A cysteine sits in the middle of this largely helical site, with a patch of leucines to one side and acidic side chains around it. The target is a transcription regulator PadR C-terminal domain-containing protein from Pseudonocardia, and the binder is a 123-residue nanobody.

Target sequence: MHPHRLEQLVASVPAGITDDQRSRLDAHVETADGCRARIERVRGDLRRALDGQGGDALDLACELDGLERVQQRVDGWLTALVDELSRARHSAHYGDGVPV

Starting nanobody: EVQLVESGGGLVKPGGSLRLSCAASGRGFSKSVIAWFRQAPGKEREFVSAIGTNGNTIYADSVKGRFTISRDNAKNSLYLQMNSLRAEDTAVYYCAALRPVYSRGGLIRSLYWGQGTLVTVSS

Structure prediction before any mutation:
């Protein structure tokens, strides 16, 4: 997930989520960003291999394919969590016992 | 165990188009990264393009914008649409499959090659 899209998705999370919900969100965000960063490193290695600067282009393409499948799963989990947190806010009144 | 057979090569004039096909038999086509390579006479085999299991594509700079790779997992087939062909595109084109195989020692990758199809771009 592009960093700007990740930032927009996180910004859409309602105010007043619990500490546990915030901890879950932070863990998902860290995992998604870590996956993105690793993909960027492998893409850099692939560009170098295509320029004849070492490495095996097909092997790196295979590694990238595996990481992109992982990224789709991780970004899906984060998106689903943000949607869950948004629905939880709509179900609760602020005055009905949202503790702080 | 994957067998790969290329087809669609031939003689074409500069600026022309060809579509290469690669028919796969055996297991695991949909789980493989599939690629096109080419080898001109007296030159080393070079990477042309690859397509991942998720449909993401990679192109060598020399073909980007002119060639389009695609796959059809239902037909176990890989394609290369080659447009705006140039004399330097003359080569034997090979399809290749890289299949990851997980074992006790970790990831083992099996590489399979076709026999090639000749593309000649000439006036």
């Amino acid at each position: 997930m592009h960093p700007h899209r990740l930032e927009q998705l996180v910004a859409s999370v309602p105010a007043g989520i619990t500490d546990d919900q915030r901890s879950r969100l932070d863990a998902h965000v860290e995992t998604a960003d870590g996956c993105r960063a690793r993909i960027e490193r492998v893409r850099g290695d692939l560009r170098r291999a295509l320029d004849g600067q070492g490495g095996d282009a097909l092997d790196l393409a295979c590694e990238l394919d595996g990481l992109e499948r992982v990224q789709q799963r991780v970004d899906g989990w984060l998106t689903a969590l943000v949607d869950e947190l948004s629905r939880a806010r709509h179900s609760a009144h602020y005055g009905d016992g949202v503790p702080v | 165990e994957v067998q790969l057979v290329e087809s669609g090569g031939g003689l074409v004039k500069p600026g022309g188009s060809l579509r290469l096909s690669c028919a796969a038999s055996g297991r695991g086509f949909s789980k493989s990264v599939i690629a096109w390579f080419r080898q001109a006479p007296g030159k080393e085999r070079e990477f042309v393009s690859a397509i991942g299991t998720n449909g993401n594509t990679i192109y060598a700079d020399s073909v980007k914008g002119r060639f389009t790779i695609s796959r059809d997992n239902a037909k176990n087939s890989l394609y290369l649409q080659m447009n705006s062909l140039r004399a330097e595109d003359t080569a034997v084109y090979y399809c290749a499959a890289l299949r990851p195989v997980y074992s006790r020692g970790g990831l083992i990758r099996s590489l399979y090659w076709g026999q090639g199809t000749l593309v000649t771009v000439s006036s």

Numbering runs sequentially along each chain and follows no antibody scheme. All structures and effects here are computed, and none is confirmed by experiment.

At the start, the nanobody's V33 and L98 touch the target's cysteine, C62. Binder residues F37, F47 and I58 cover the leucine patch, while T53, N54 and N56 in CDR2 make hydrogen bonds along the target's D65, E68 and R69.

The first mutant, A35L/L98I, is predicted to be strongly deleterious. A35 in CDR1 only grazes target L58, while L98 in CDR3 lies against target L58, D59 and C62. The mutant cannot be placed reliably on the target. Crowding around L58 is plausible, but either change could be responsible.

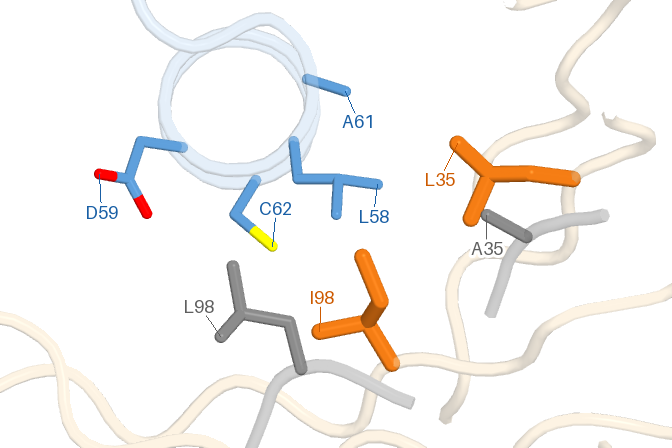
A35L/L98I near target L58, D59 and C62, with old side chains gray, new ones orange and target residues blue. Throughout, dashed lines are the polar contacts of just the one model drawn; some don't hold up in repeat predictions, and the text doesn't count them.

N56H/R109V is predicted to destabilize the complex severely. It replaces an asparagine that hydrogen-bonds to target E68 and a CDR3 arginine that brushes target D59. No dependable structure emerges, though losing a positive charge beside an acidic surface may contribute.

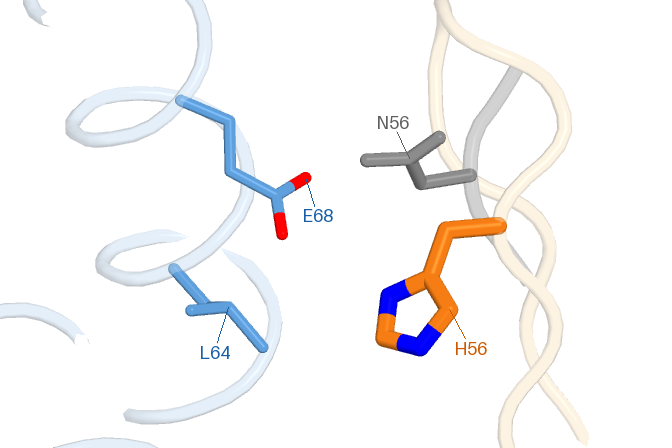
N56H beside target L64 and E68.

G52L/P100K is predicted to be beneficial and becomes the running best. In CDR2, glycine scarcely reaches target D65, whereas leucine rests on both L64 and D65. In CDR3, lysine replaces a proline with no steady contact, forming a salt bridge to target D59 and touching C62. Both changes add contacts, so neither earns the credit alone.

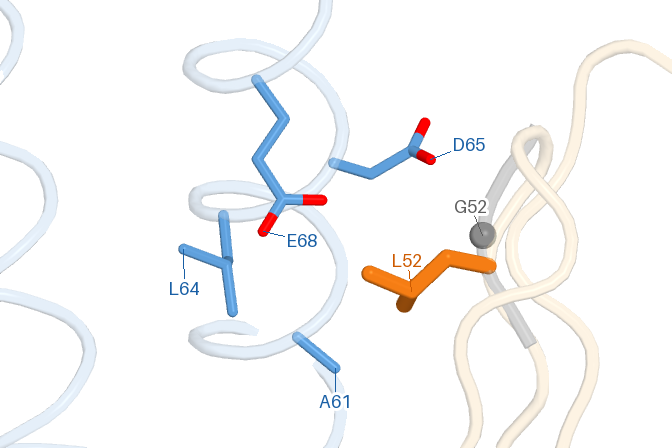
G52L with target A61, L64, D65 and E68.

The predicted effect of L52V is deleterious. Valine keeps target D65 but trades L64 for A61, and the binder's V33 loses its own contact with A61. Leucine's extra reach appears to matter.

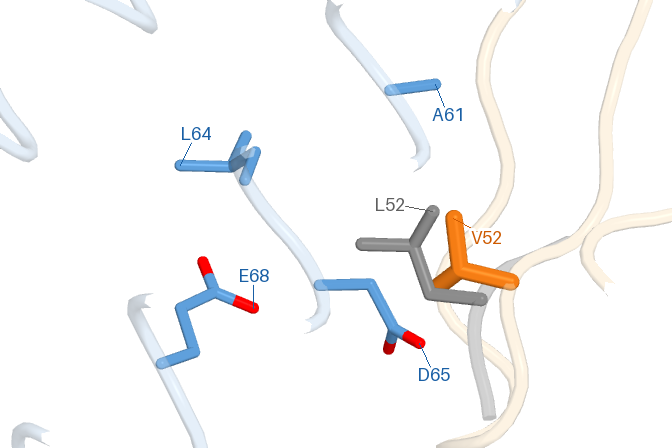
L52V with target A61, L64 and D65.

K100H/R109N is predicted to be highly destabilizing. In the running best, both CDR3 residues form salt bridges to target D59. Histidine retains only the contact with C62, asparagine holds nothing steadily, and binder V33 leaves target A61. Removing both charges from this acidic patch is the likely cost.

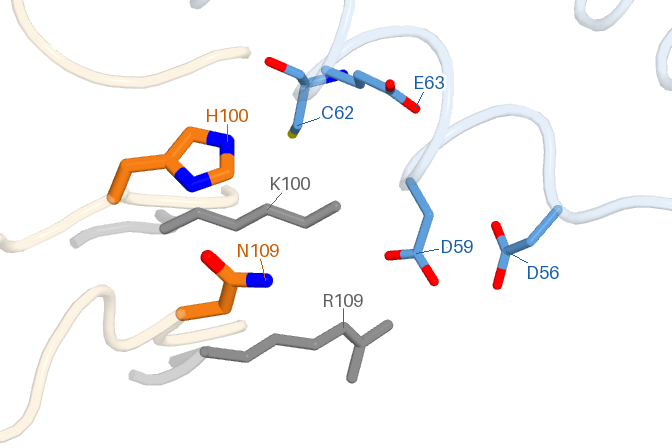
K100H/R109N near target D56, D59 and C62.

For L52H, the prediction is strongly deleterious, with no credible docked arrangement. A polar ring is presumably a poor substitute for leucine against target L64.

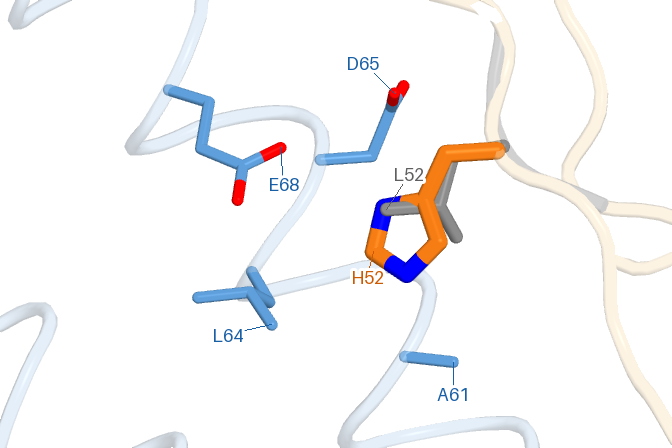
L52H beside target L64 and D65.

V33T/L98N is predicted to destabilize the complex greatly. The binder's V33 covers target A61, C62 and D65, and its L98 covers L58, D59 and C62. The mutant's placement is uncertain, but both changes bring polar groups to the cysteine's nonpolar cover, where burying them may be costly.

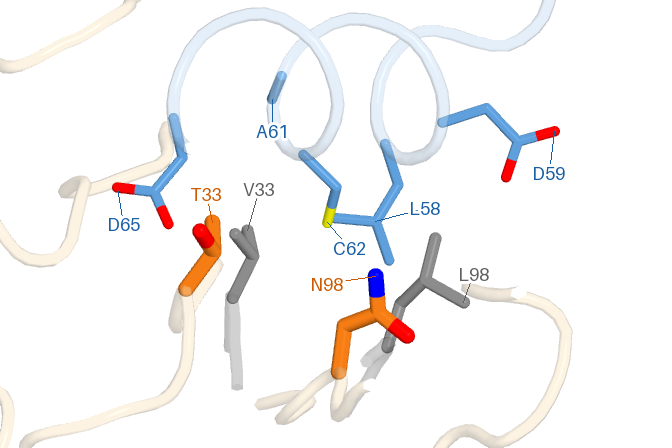
V33T/L98N around target L58, C62 and D65.

A large destabilization is predicted for L52Y/N54S. The changes replace the leucine on target L64 and the asparagine bonded to target E68, and no reliable complex results. Tyrosine may be too bulky here, although the pair does not isolate it.

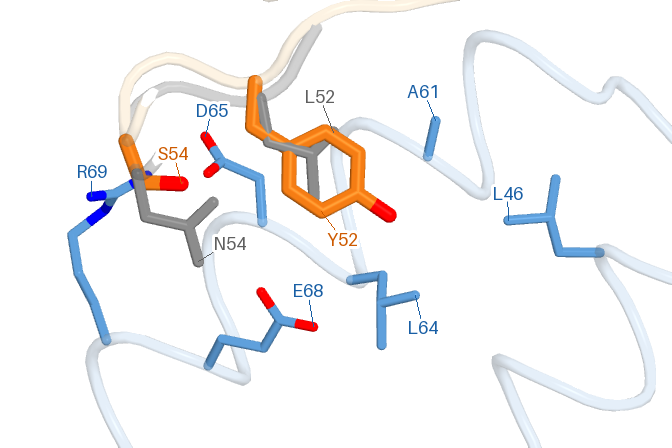
L52Y/N54S near target L64, D65 and E68.

N56E is predicted to stabilize the complex and is carried forward. This CDR2 position gives up a hydrogen bond to target E68 and gains a salt bridge to target R43. The new attraction apparently outweighs the repulsion from E68, which remains close.

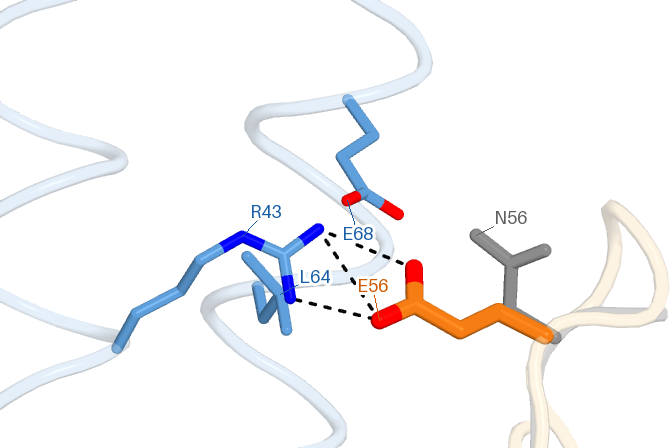
N56E with target R43, L64 and E68.

I58P/L98F is predicted to be very deleterious. The binder's I58 normally lies on target L46, L50 and A61, and its L98 on target L58 and C62. Proline could distort the backbone and phenylalanine could crowd the interface, but there is no trustworthy structure to show either.

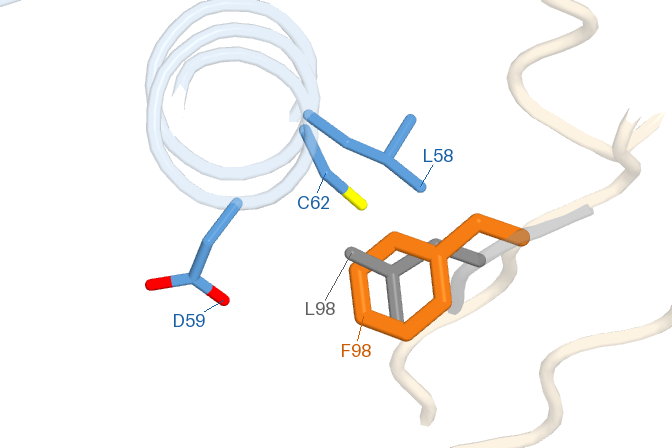
L98F beside target L58, D59 and C62.

On its own, V33T is predicted to be strongly destabilizing. Threonine still touches target A61 and C62 and even hydrogen-bonds to D65, while binder I58 loses contact with A61. The two side chains are nearly the same shape, which suggests that the new bond does not repay the cost of burying a hydroxyl.

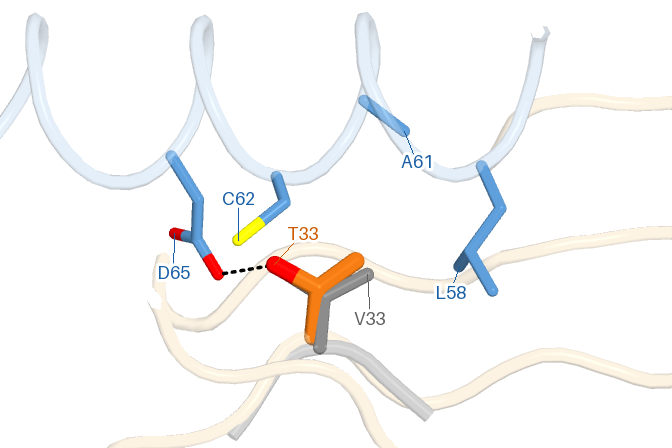
V33T against target A61, C62 and D65.

N54Y/K100L is predicted to be neutral, so the running best stands. Tyrosine swaps the hydrogen bond to target E68 for packing against D65 and E68. Leucine keeps target C62 but drops the D59 salt bridge. Either those polar contacts are dispensable or the changes offset each other.

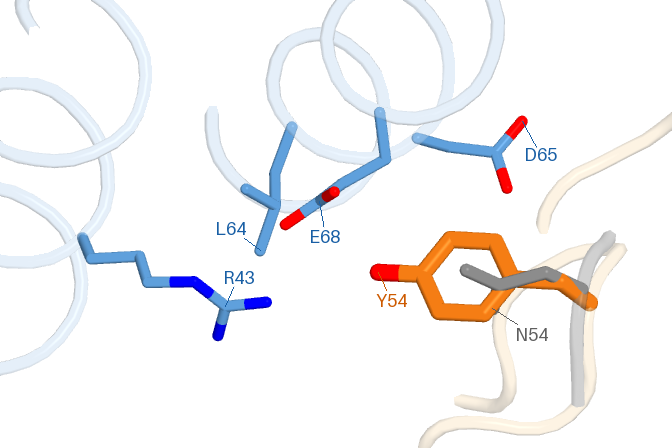
N54Y near target D65 and E68.

With T53R/N54S, predicted stability is essentially unchanged, and neither change is kept. Arginine preserves the backbone hydrogen bond to target D65 and forms a salt bridge with it, but also approaches the positive R69, perhaps cancelling the gain. Serine maintains the bond to target E68.

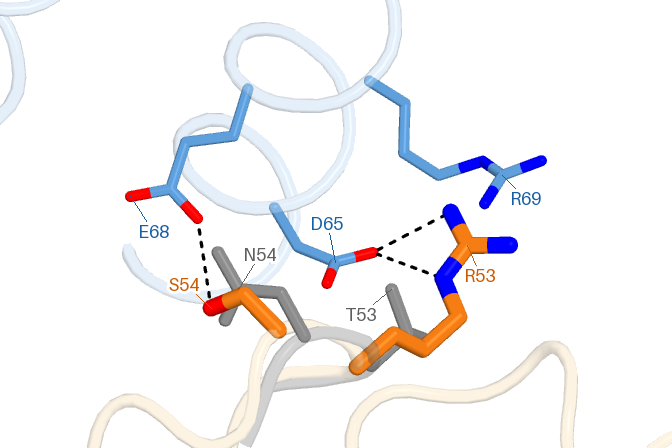
T53R/N54S with target D65, E68 and R69.

I58H is predicted to be neutral and is set aside. Histidine stays on target L46 and L50 but loses A61. A new backbone hydrogen bond between the binder's framework residue D61 and target L50 may compensate.

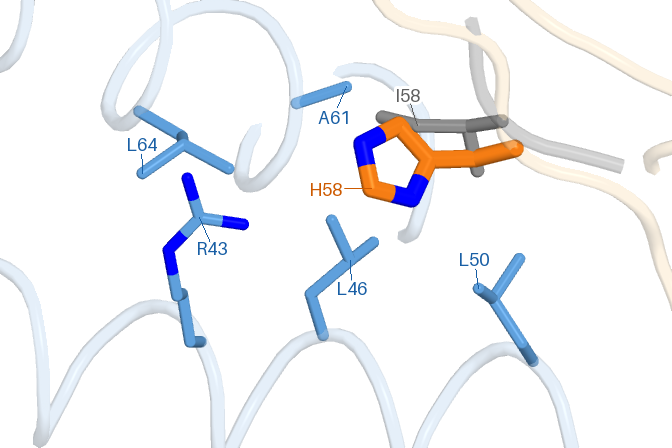
I58H near target L46, L50 and A61.

L52S/T53I is predicted to destabilize the complex sharply. Serine is probably too small and polar to replace leucine against target L64 and D65, and isoleucine lacks the hydroxyl that threonine offers to D65. The modelled arrangement is too uncertain to show what survives, and either change could be at fault.

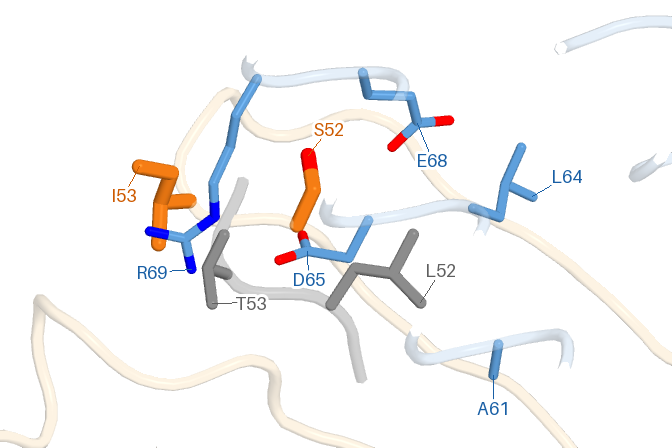
L52S/T53I near target L64, D65 and R69.

I34L/S110L is predicted to be beneficial, and both changes join the running best. Neither position, in CDR1 and CDR3 respectively, touches the target steadily before or after, so the contacts do not explain the gain.

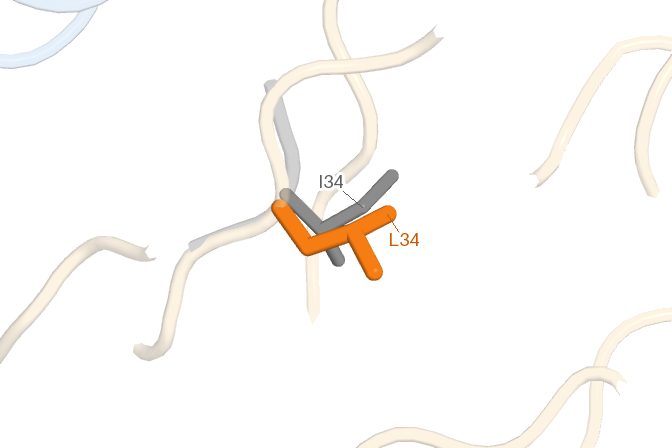
I34L, with no target residue near enough to be drawn.

The prediction for L98V is neutral, and leucine stays. Valine touches target L58 and C62 just as leucine does, while the rest of CDR3 adjusts. Binder K100 leaves C62 and approaches the positive target R69, and binder R109 settles onto C62 while losing its salt bridge to target D56. A smaller nonpolar side chain seems acceptable here.

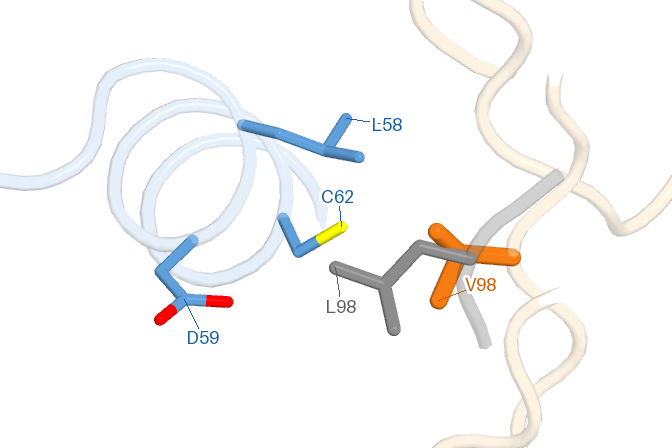
L98V beside target L58, D59 and C62.

T53Y is predicted to be deleterious. The backbone hydrogen bond to target D65 survives, but threonine's side-chain bonds to D65 and R69 and its packing against D65 give way to a ring resting on R69. Since arginine was tolerated in an earlier pair, what this position seems to need is a side chain that engages D65.

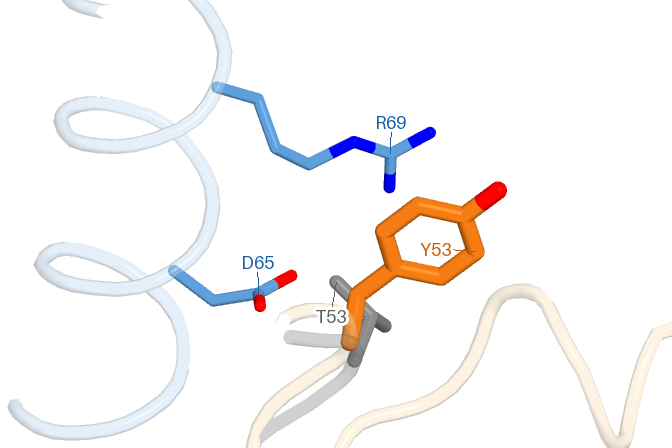
T53Y with target D65 and R69.

For V33Y/Y59I, a severe loss of stability is predicted. The binder's V33 sits against target A61, C62 and D65, whereas its Y59 in CDR2 only skims target L50. No convincing complex is obtained. A large ring in valine's central spot is the likelier culprit, though the two changes are not tested separately.

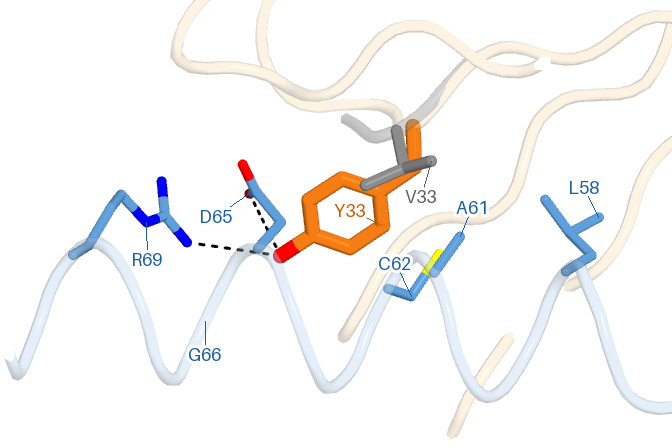
V33Y near target A61, C62 and D65.

The best design overall carries I34L/G52L/N56E/P100K/S110L. Its interface is modelled with confidence, and the complex is predicted to be far more stable than the starting one.

Final nanobody: EVQLVESGGGLVKPGGSLRLSCAASGRGFSKSVLAWFRQAPGKEREFVSAILTNGETIYADSVKGRFTISRDNAKNSLYLQMNSLRAEDTAVYYCAALRKVYSRGGLIRLLYWGQGTLVTVSS

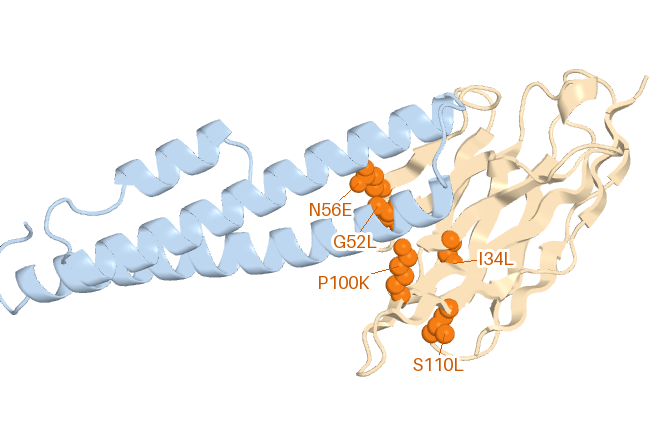
The whole final complex, with the target pale blue, the binder pale orange and the side chains that differ from the start as orange spheres.

Against this target, the predictions favor a nonpolar center of carefully sized side chains. That means valine at binder position 33 over target A61 and C62, leucine at 52 reaching target L64, and leucine or valine at 98 against target L58 and C62. The binder's A35, F37, F47 and I58 cover the leucine patch, with histidine also tolerated at 58.

Around that center, they favor polar partners: threonine at binder position 53 for target D65 and R69, glutamate at 56 for target R43, and positive charge in CDR3, where R109 pairs with target D56 and D59. Binder positions 54 and 100 look more forgiving, and leucines at 34 and 110 are favored as a pair despite making no steady contact.

The predictions argue against polar or aromatic side chains at binder positions 33 and 52, and probably at 98, where they appear only alongside other changes. They also disfavor shortening L52, placing tyrosine at 53, and stripping the positive charge from both 100 and 109.